# A nanobody against NusB

The target was the transcription antitermination protein NusB from Burkholderiales.

Target sequence: MSQKSARRRAREYALQGLYQWLLSQEESGVVNAHIRSTVGFEKADSGHFDLLLSGAINQAETLRELFGPFIDRPVTELSPVEHAILLFATYELVNCAEIPYKVVINEAVEVAKQFGGTDGFKYVNGVLDQVAAQVRPLEFRK

Starting nanobody, numbered sequentially like the target: DVQLVESGGGLVQPGGSLRLSCAASESLSNMLIMAWYRQGPGEQRELVAVIVIGGTPQYADSVKGRFTISRDNAKNMVYLLMSNLRPEDTAVYYCNRLNGTPWGQGTQVTVSS

This is the structural model for those sequences.
């Protein structure tokens, strides 16, 4: 039996929070409280969840500008799952330099496989690979 | 076109410090990824430091721990604080958007005893 890491759980909850936020337009604190009330949340890295959720919401327009050149349709036509994954993963690429970019992308792909449509993970991977080249040029170059 | 003016270079001894400044003609809020590059004598221009708006700075291995990039969006300024300078840091330093054009004239840094 494999045990899912507390950090991966935090990313999954961040997806759920961002999904809710994209559809409801509720304040980040309301979304945070709702997600934290989920049975099983105590197994997640709550600090990383807070960071990803509030960071992606507060910087959403900048994050959209960073990944926007690499998506094939307007941001408004992304599925909410893809949109949420691109928001938190781009945030992680930009703000969590201690996490290697390949790890950030792999984790985003795993979330996309679990919560997304049949081929959404391939789309997410392709977009984030290009984002990483732009925002991590010194790491990506190697 | 965005105009970028570098300043703050000069002649310093090894171990010395300098702060380079880059003044932008337009709001830095529209320039998501800013960088410092340098070009030594007979060398190609190389990326030295990168800062994404709201993000954590990144550095080339050769300057990590000695250089600090920062940005002040309110003043439309990008900075490079250089400490513990070495002769191999001698170069013309340029700021730009990552992969941007055109280039400014740069500012000369010379580290010599």
């Amino acid at each position: 039996m494999s045990q899912k890491s507390a950090r991966r759980r935090a990313r999954e909850y961040a997806l759920q929070g961002l999904y809710q936020w994209l559809l409801s337009q509720e304040e980040s604190g309301v979304v945070n409280a709702h997600i934290r009330s989920t049975v099983g949340f105590e197994k997640a890295d709550s600090g990383h969840f807070d960071l990803l959720l509030s960071g992606a919401i507060n910087q959403a327009e900048t994050l959209r500008e960073l990944f926007g050149p690499f998506i094939d349709r307007p941001v408004t036509e992304l599925s909410p799952v893809e949109h949420a994954i691109l928001l938190f993963a781009t945030y992680e690429l930009v703000n969590c330099a201690e996490i290697p970019y390949k790890v950030v992308i792999n984790e985003a792909v795993e979330v996309a496989k679990q919560f997304g449509g049949t081929d959404g993970f391939k789309y997410v991977n392709g977009v984030l690979d290009q984002v990483a080249a732009q925002v991590r040029p010194l790491e990506f170059r190697k | 076109d965005v105009q970028l003016v570098e300043s703050g270079g000069g002649l310093v001894q090894p171990g010395g410090s300098l702060r380079l400044s880059c003044a932008a003609s337009e709001s830095l809020s529209n320039m998501l990824i800013m960088a410092w590059y340098r070009q030594g004598p007979g060398e190609q221009r190389e990326l030295v430091a990168v800062i994404v708006i709201g993000g954590t700075p990144q550095y080339a291995d050769s300057v990590k721990g000695r250089f600090t990039i920062s940005r002040d969006n309110a003043k439309n300024m990008v900075y490079l604080l250089m400490s513990n300078l070495r002769p191999e840091d001698t170069a013309v330093y340029y700021c730009n958007r990552l992969n941007g054009t055109p280039w400014g004239q740069g500012t000369q840094v010379t580290v010599s005893s």

Every structure and every change in binding described here was computed, not measured.

## CDR2 and the edge of CDR3

After the paired replacements Thr56His and Gln58Tyr, the binder was predicted to hold the target far more loosely than the starting design did. In CDR2, Thr56 had hydrogen-bonded to the backbone of the target's Val94 and Asn95, while Gln58 bonded to the backbone of Val135 and lay against Arg136. The mutant found no reliable pose. The rings may have been too bulky, but neither could be blamed individually.

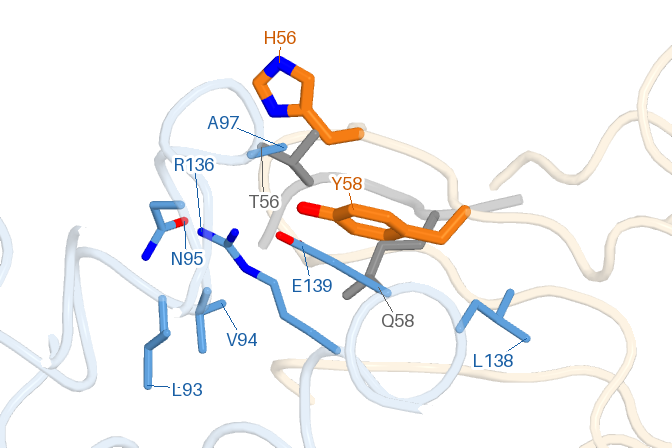
Thr56His and Gln58Tyr near the target's Val94, Asn95 and Arg136, with old side chains in gray, new ones in orange and target residues in blue. Throughout, dashed lines are the polar contacts of just the one model drawn; the discussion ignores those that don't recur across predictions.

Predicted binding by the Gly55Ser mutant trailed that of the running best, still the starting design. Gly55 had only grazed the target's Val94 and Asn95. Serine rested against Val94, but the neighboring Thr56 lost its backbone hydrogen bond to that residue, suggesting that the side chain displaced the loop.

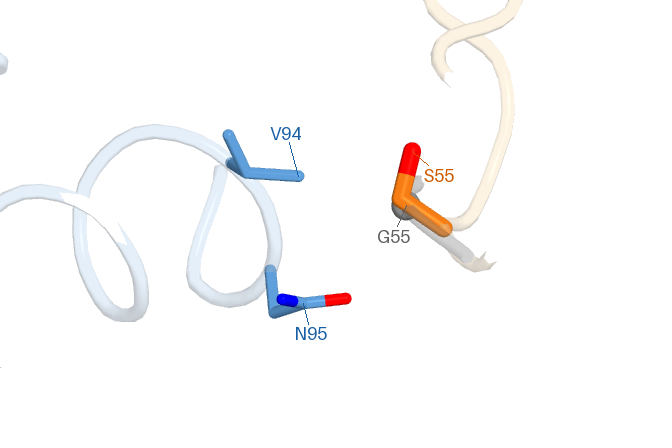
Gly55Ser beside the target's Val94 and Asn95.

Asn99Arg, in CDR3, left predicted binding about unchanged and was not kept. Asparagine had brushed the target's Gln134, and arginine merely brushed Ala133 and Pro137 instead. The binder's Val50 picked up a contact with the target's Leu138, to no evident benefit.

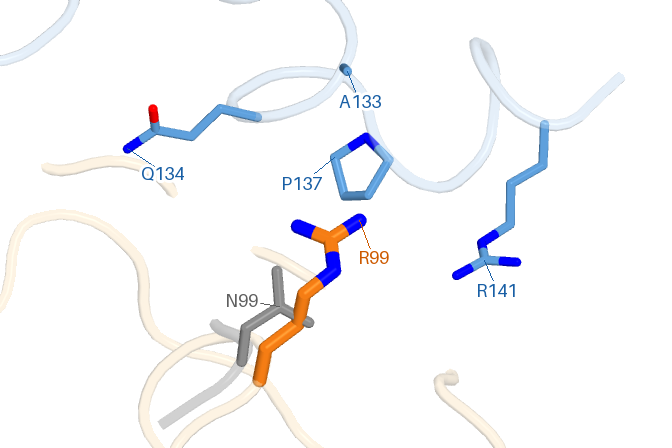
Asn99Arg with the target's Ala133, Gln134, Pro137 and Arg141.

With Gly55Ala, the modelled grip was looser than that of the running best. Like serine, alanine leaned on the target's Val94 while Thr56 lost its backbone bond there, and the binder's Gln58 also came away from the target's Arg136. Since even a methyl group did this, I suspect the loop needed the compactness or backbone freedom of glycine.

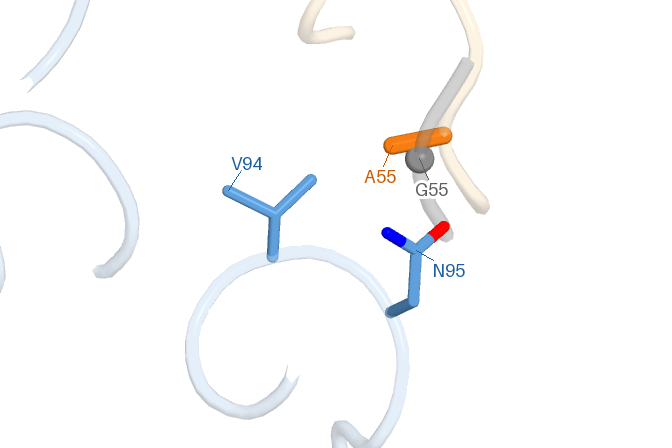
Gly55Ala beside the target's Val94 and Asn95.

Computed binding by the Gln58Glu mutant surpassed that of the running best, and the replacement was carried forward. Glutamate gave up glutamine's bond to the target's Val135 but stayed against Arg136, reached Leu138, and hydrogen-bonded to the backbone of Leu138 and Glu139. A carboxylate is a good acceptor for backbone NH groups near the start of a helix, which probably outweighed the like charge of the target's Glu139.

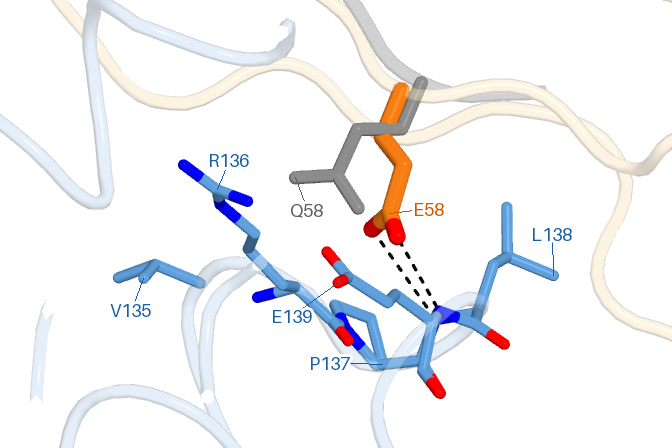
Gln58Glu with the target's stretch from Val135 to Glu139.

## Hydrophobic contacts and charges in CDR1 and CDR3

Ile33Asp was predicted to weaken binding drastically. In CDR1, isoleucine had sat against the target's Leu66 and Gln134, and with aspartate the complex could not be modelled with confidence. Burying a charge against a leucine means stripping away its water with little in return, the likely cost here.

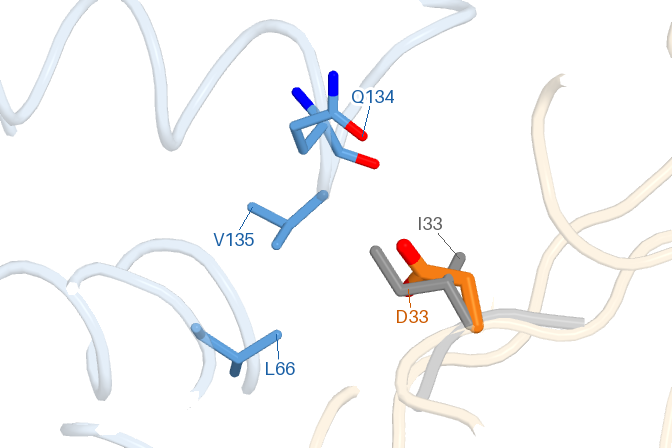
Ile33Asp, laid onto the earlier design's pose, with the target's Leu66, Gln134 and Val135.

After Leu98Asp, the binder was expected to hold on less tightly than the running best. This CDR3 leucine had covered the target's Gln134 and Pro137, whereas the shorter aspartate only skimmed Gln134. The binder's Thr56 also lost its bond to the target's Asn95. The proline ring apparently needed a nonpolar partner.

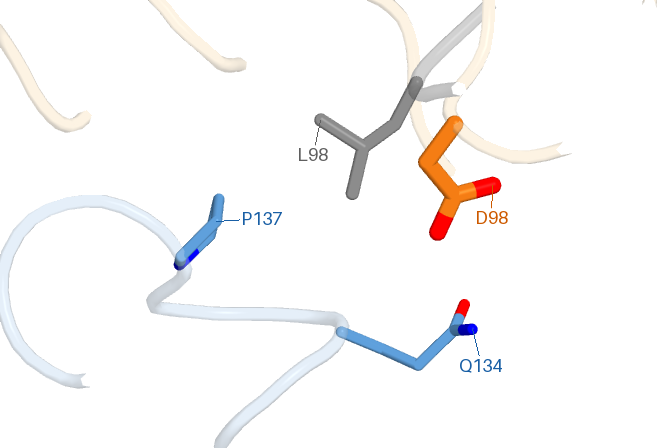
Leu98Asp opposite the target's Gln134 and Pro137.

The Asn99Asp mutant outdid the running best in predicted binding and took its place. Where asparagine had scarcely met the target's Gln134, aspartate formed a salt bridge with Arg141. That seemed to more than repay the loss of the bond from the binder's Thr56 to the target's Asn95. Unlike positions 33 and 98, this site offered an acid a complementary charge.

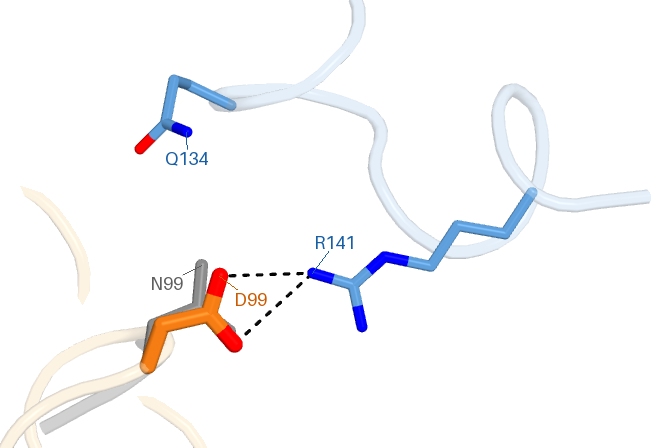
Asn99Asp with the target's Gln134 and Arg141.

The next replacement, Asp99Gly, sharply weakened computed binding. The salt bridge to the target's Arg141 vanished, and glycine made no lasting contact. The result supported the value of that ion pair, though a more flexible CDR3 may have added to the loss.

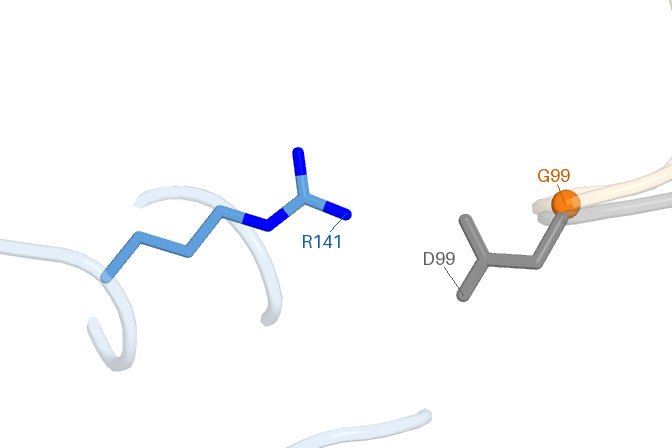
Asp99Gly opposite the target's Arg141.

## The surface around the target's Leu66 and Val94

With Leu32Tyr, the binder's predicted hold was much looser than that of the running best. This CDR1 leucine had lain across the target's Glu65 and Leu66, and tyrosine kept only Glu65. The flat ring presumably could not reproduce the close fit of one leucine against another.

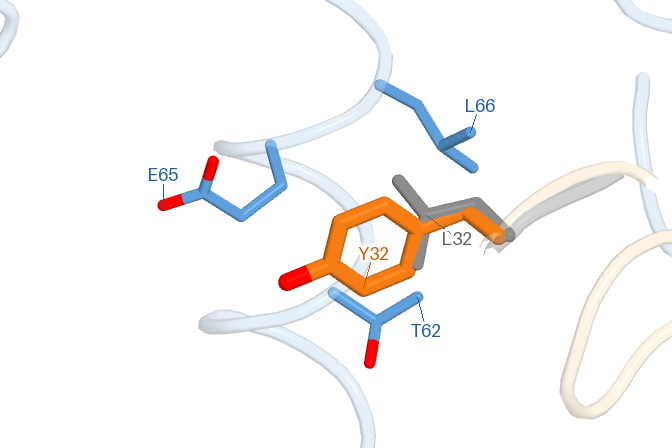
Leu32Tyr with the target's Thr62, Glu65 and Leu66.

Modelled binding by the Val52Phe mutant fell far behind that of the running best. This CDR2 valine had nestled among the target's Leu66, Val94 and Val135, and phenylalanine left no dependable pose. The chemistry was still hydrophobic, so I read this as a lack of room.

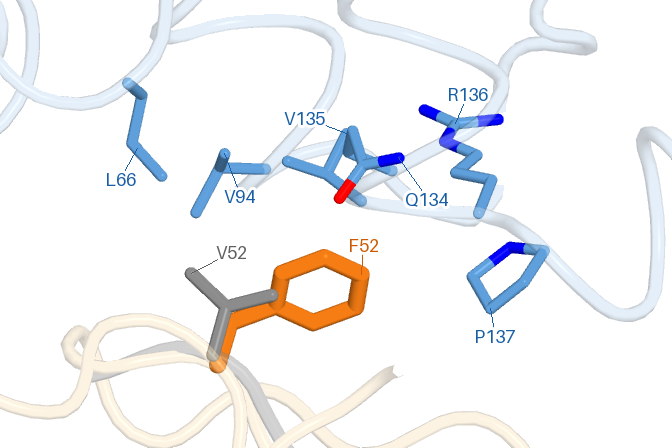
Val52Phe, laid onto the earlier design's pose, among the target's Leu66, Val94 and Val135.

## The CDR2 loop and its flanks

Together, Thr56Val and Tyr59Leu strengthened predicted binding, and both were carried forward. Valine, shaped like threonine but without the hydroxyl, kept the backbone bond to the target's Val94 and settled against Asn95. The binder's residue 59, whether tyrosine or leucine, hardly met the target's Leu138. Nearby, the backbone of the binder's Gly54 gained a hydrogen bond to the target's Gln59, and the framework's Ala60 closed on the target's Leu138. The loop seemed to sit better overall, but the credit could not be divided between the replacements.

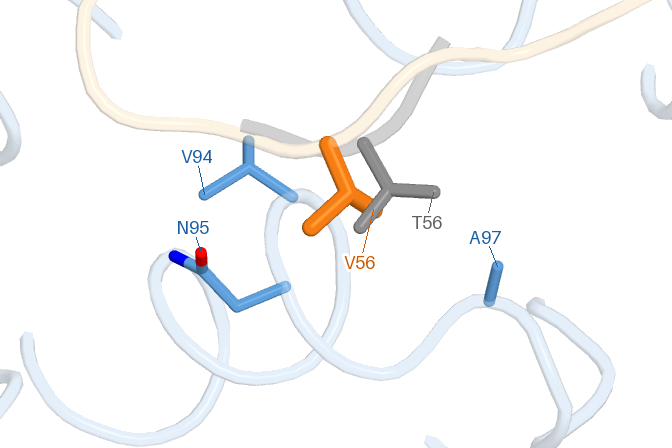
Thr56Val with the target's Val94, Asn95 and Ala97.

After Val56Arg, the binder was predicted to hold on more loosely than the new running best. Arginine retained both the backbone bond to the target's Val94 and the contact with Asn95, so the contacts did not explain the loss. Perhaps valine's beta branch helped keep the backbone extended.

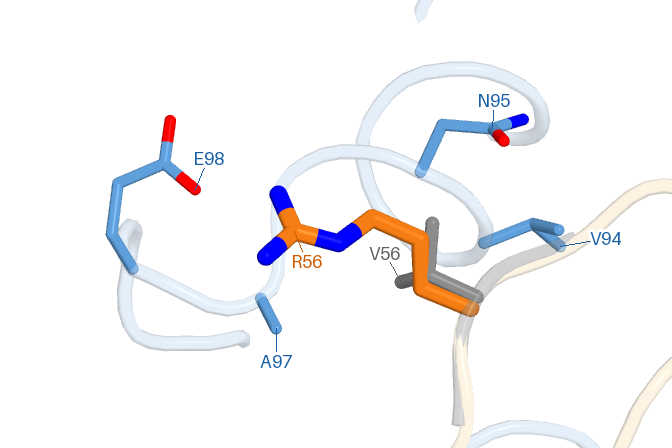
Val56Arg near the target's Val94, Asn95, Ala97 and Glu98.

The Gly54Thr mutant fell short of the running best in computed binding. Glycine had bonded to the target's Gln59 through its backbone; threonine also bonded to Gln59, and pressed against both it and Thr62. More contact thus brought no gain, possibly because a branched residue strained the turn.

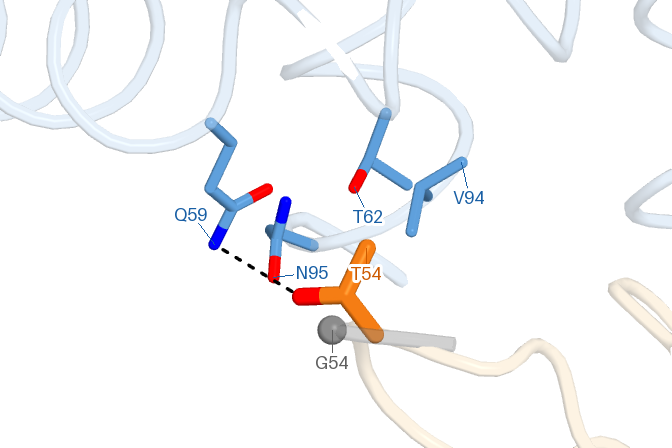
Gly54Thr with the target's Gln59 and Thr62.

Glu58His was predicted to weaken binding greatly. Histidine gave up glutamate's bonds to the backbone of the target's Leu138 and Glu139, bonding instead to the backbone of Val94 and lying against Ala97 and Arg136. The binder's Val56 lost its own bond to the target's Val94, while Ala60 and Leu98 came away from the target's Leu138 and Gln134, respectively. Losing the carboxylate appeared to unsettle much of the interface.

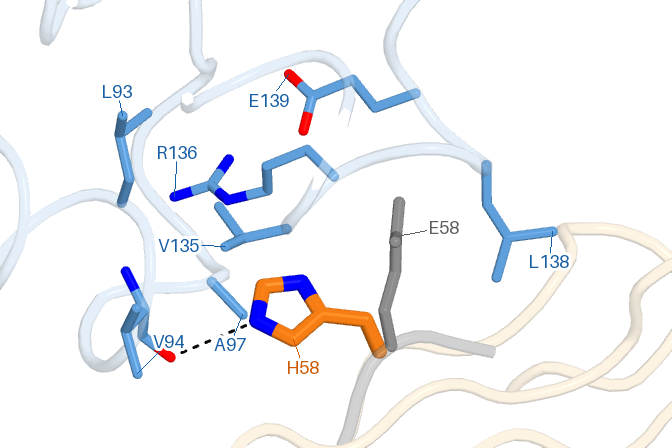
Glu58His with the target's Val94, Ala97, Arg136, Leu138 and Glu139.

With Val56His and Glu58Lys together, the expected hold was far weaker than that of the running best. No trustworthy pose remained to show valine's contacts with the target's Val94 and Asn95, or glutamate's with Arg136, Leu138 and Glu139. Lysine cannot accept hydrogen bonds from backbone NH groups and would bring positive charge near Arg136, but this mutant did not separate its effect from the histidine's.

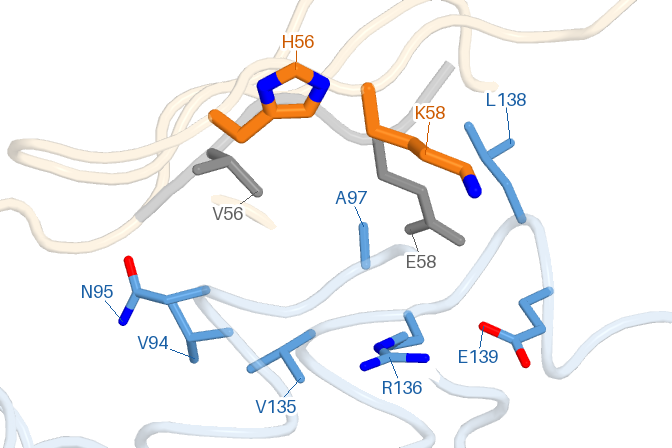
Val56His and Glu58Lys near the target's Val94, Asn95, Arg136, Leu138 and Glu139.

Predicted binding by the single Val56His mutant also trailed that of the running best, though less severely. Histidine preserved valine's contacts with the target's Val94 and Asn95, but the binder's Gly54 lost its bond to the target's Gln59. As with arginine, a larger side chain lacking a beta branch seemed to suit the site less well. The milder loss implied that Glu58Lys had contributed substantially to the double mutant's decline.

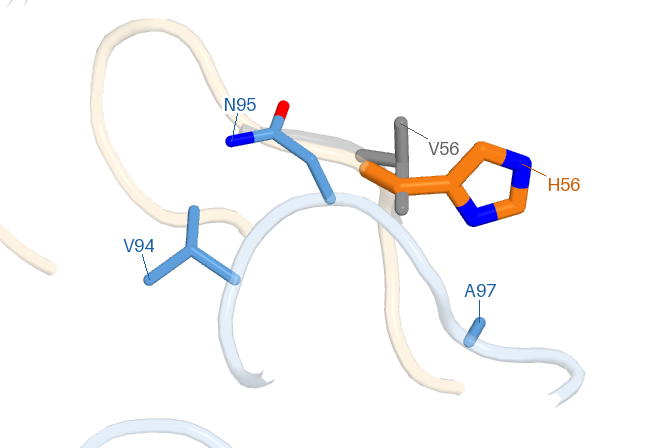
Val56His with the target's Val94, Asn95 and Ala97.

Val52Leu weakened modelled binding severely. Valine's fit among the target's Leu66, Val94 and Val135 gave way to a complex with no well-defined pose. Leucine is only one carbon larger and branches farther out, so, taken with phenylalanine, it suggested a pocket with strict limits on size and shape.

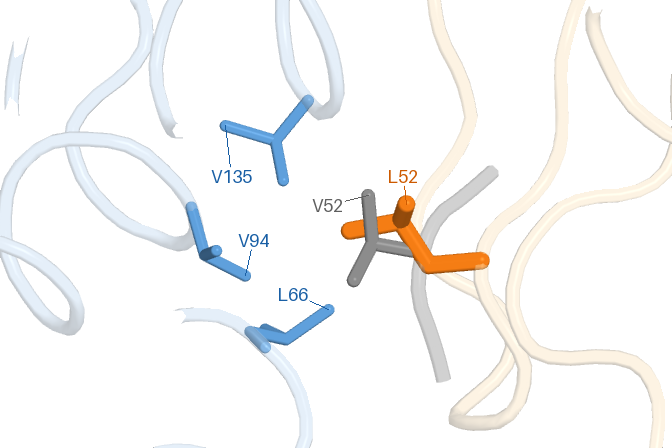
Val52Leu among the target's Leu66, Val94 and Val135.

## What NusB wants from a binder

The best design carried Thr56Val, Gln58Glu, Tyr59Leu and Asn99Asp. It was predicted to bind far better than the starting nanobody, with a confidently modelled interface.

Final sequence: DVQLVESGGGLVQPGGSLRLSCAASESLSNMLIMAWYRQGPGEQRELVAVIVIGGVPELADSVKGRFTISRDNAKNMVYLLMSNLRPEDTAVYYCNRLDGTPWGQGTQVTVSS

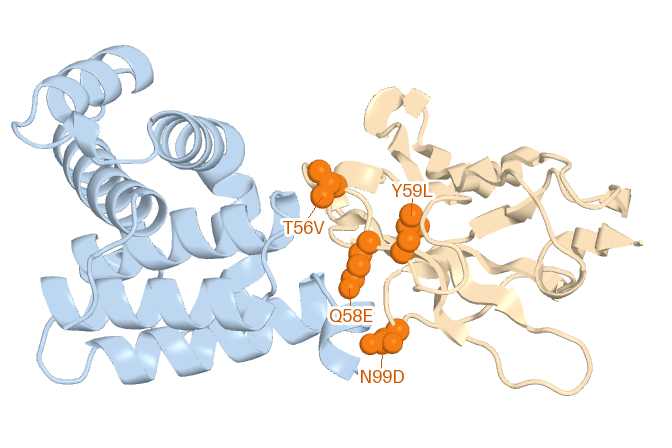
The whole final complex, with the target in pale blue, the binder in pale orange and side chains that differ from the start as orange spheres.

The predictions favored a closely fitted aliphatic center: the binder's Leu32, Ile33 and Val52 around the target's Leu66, and its Leu98 on the target's Pro137. They went against acids at 33 and 98, tyrosine at 32, and larger residues at 52. The binder's Leu47, Val50 and Ala60 extended this surface over the target's Pro137 and Leu138, but were never varied.

Along CDR2, the predictions favored glycine at 54 and 55 and a small, beta-branched residue at 56, with backbone bonds to the target's Gln59 and Val94. Bulkier side chains there fared worse even when they added contacts. Leucine at the binder's position 59 was only tested alongside Val56.

Finally, they favored acids where the target supplied a partner: Glu58 for the backbone of the target's Leu138 and Glu139, and Asp99 for its Arg141, alongside the unchanged salt bridge from the binder's Asp61 to the target's Lys142. They argued against giving up those carboxylates, whether for glycine at 99 or for a ring or positive charge at 58.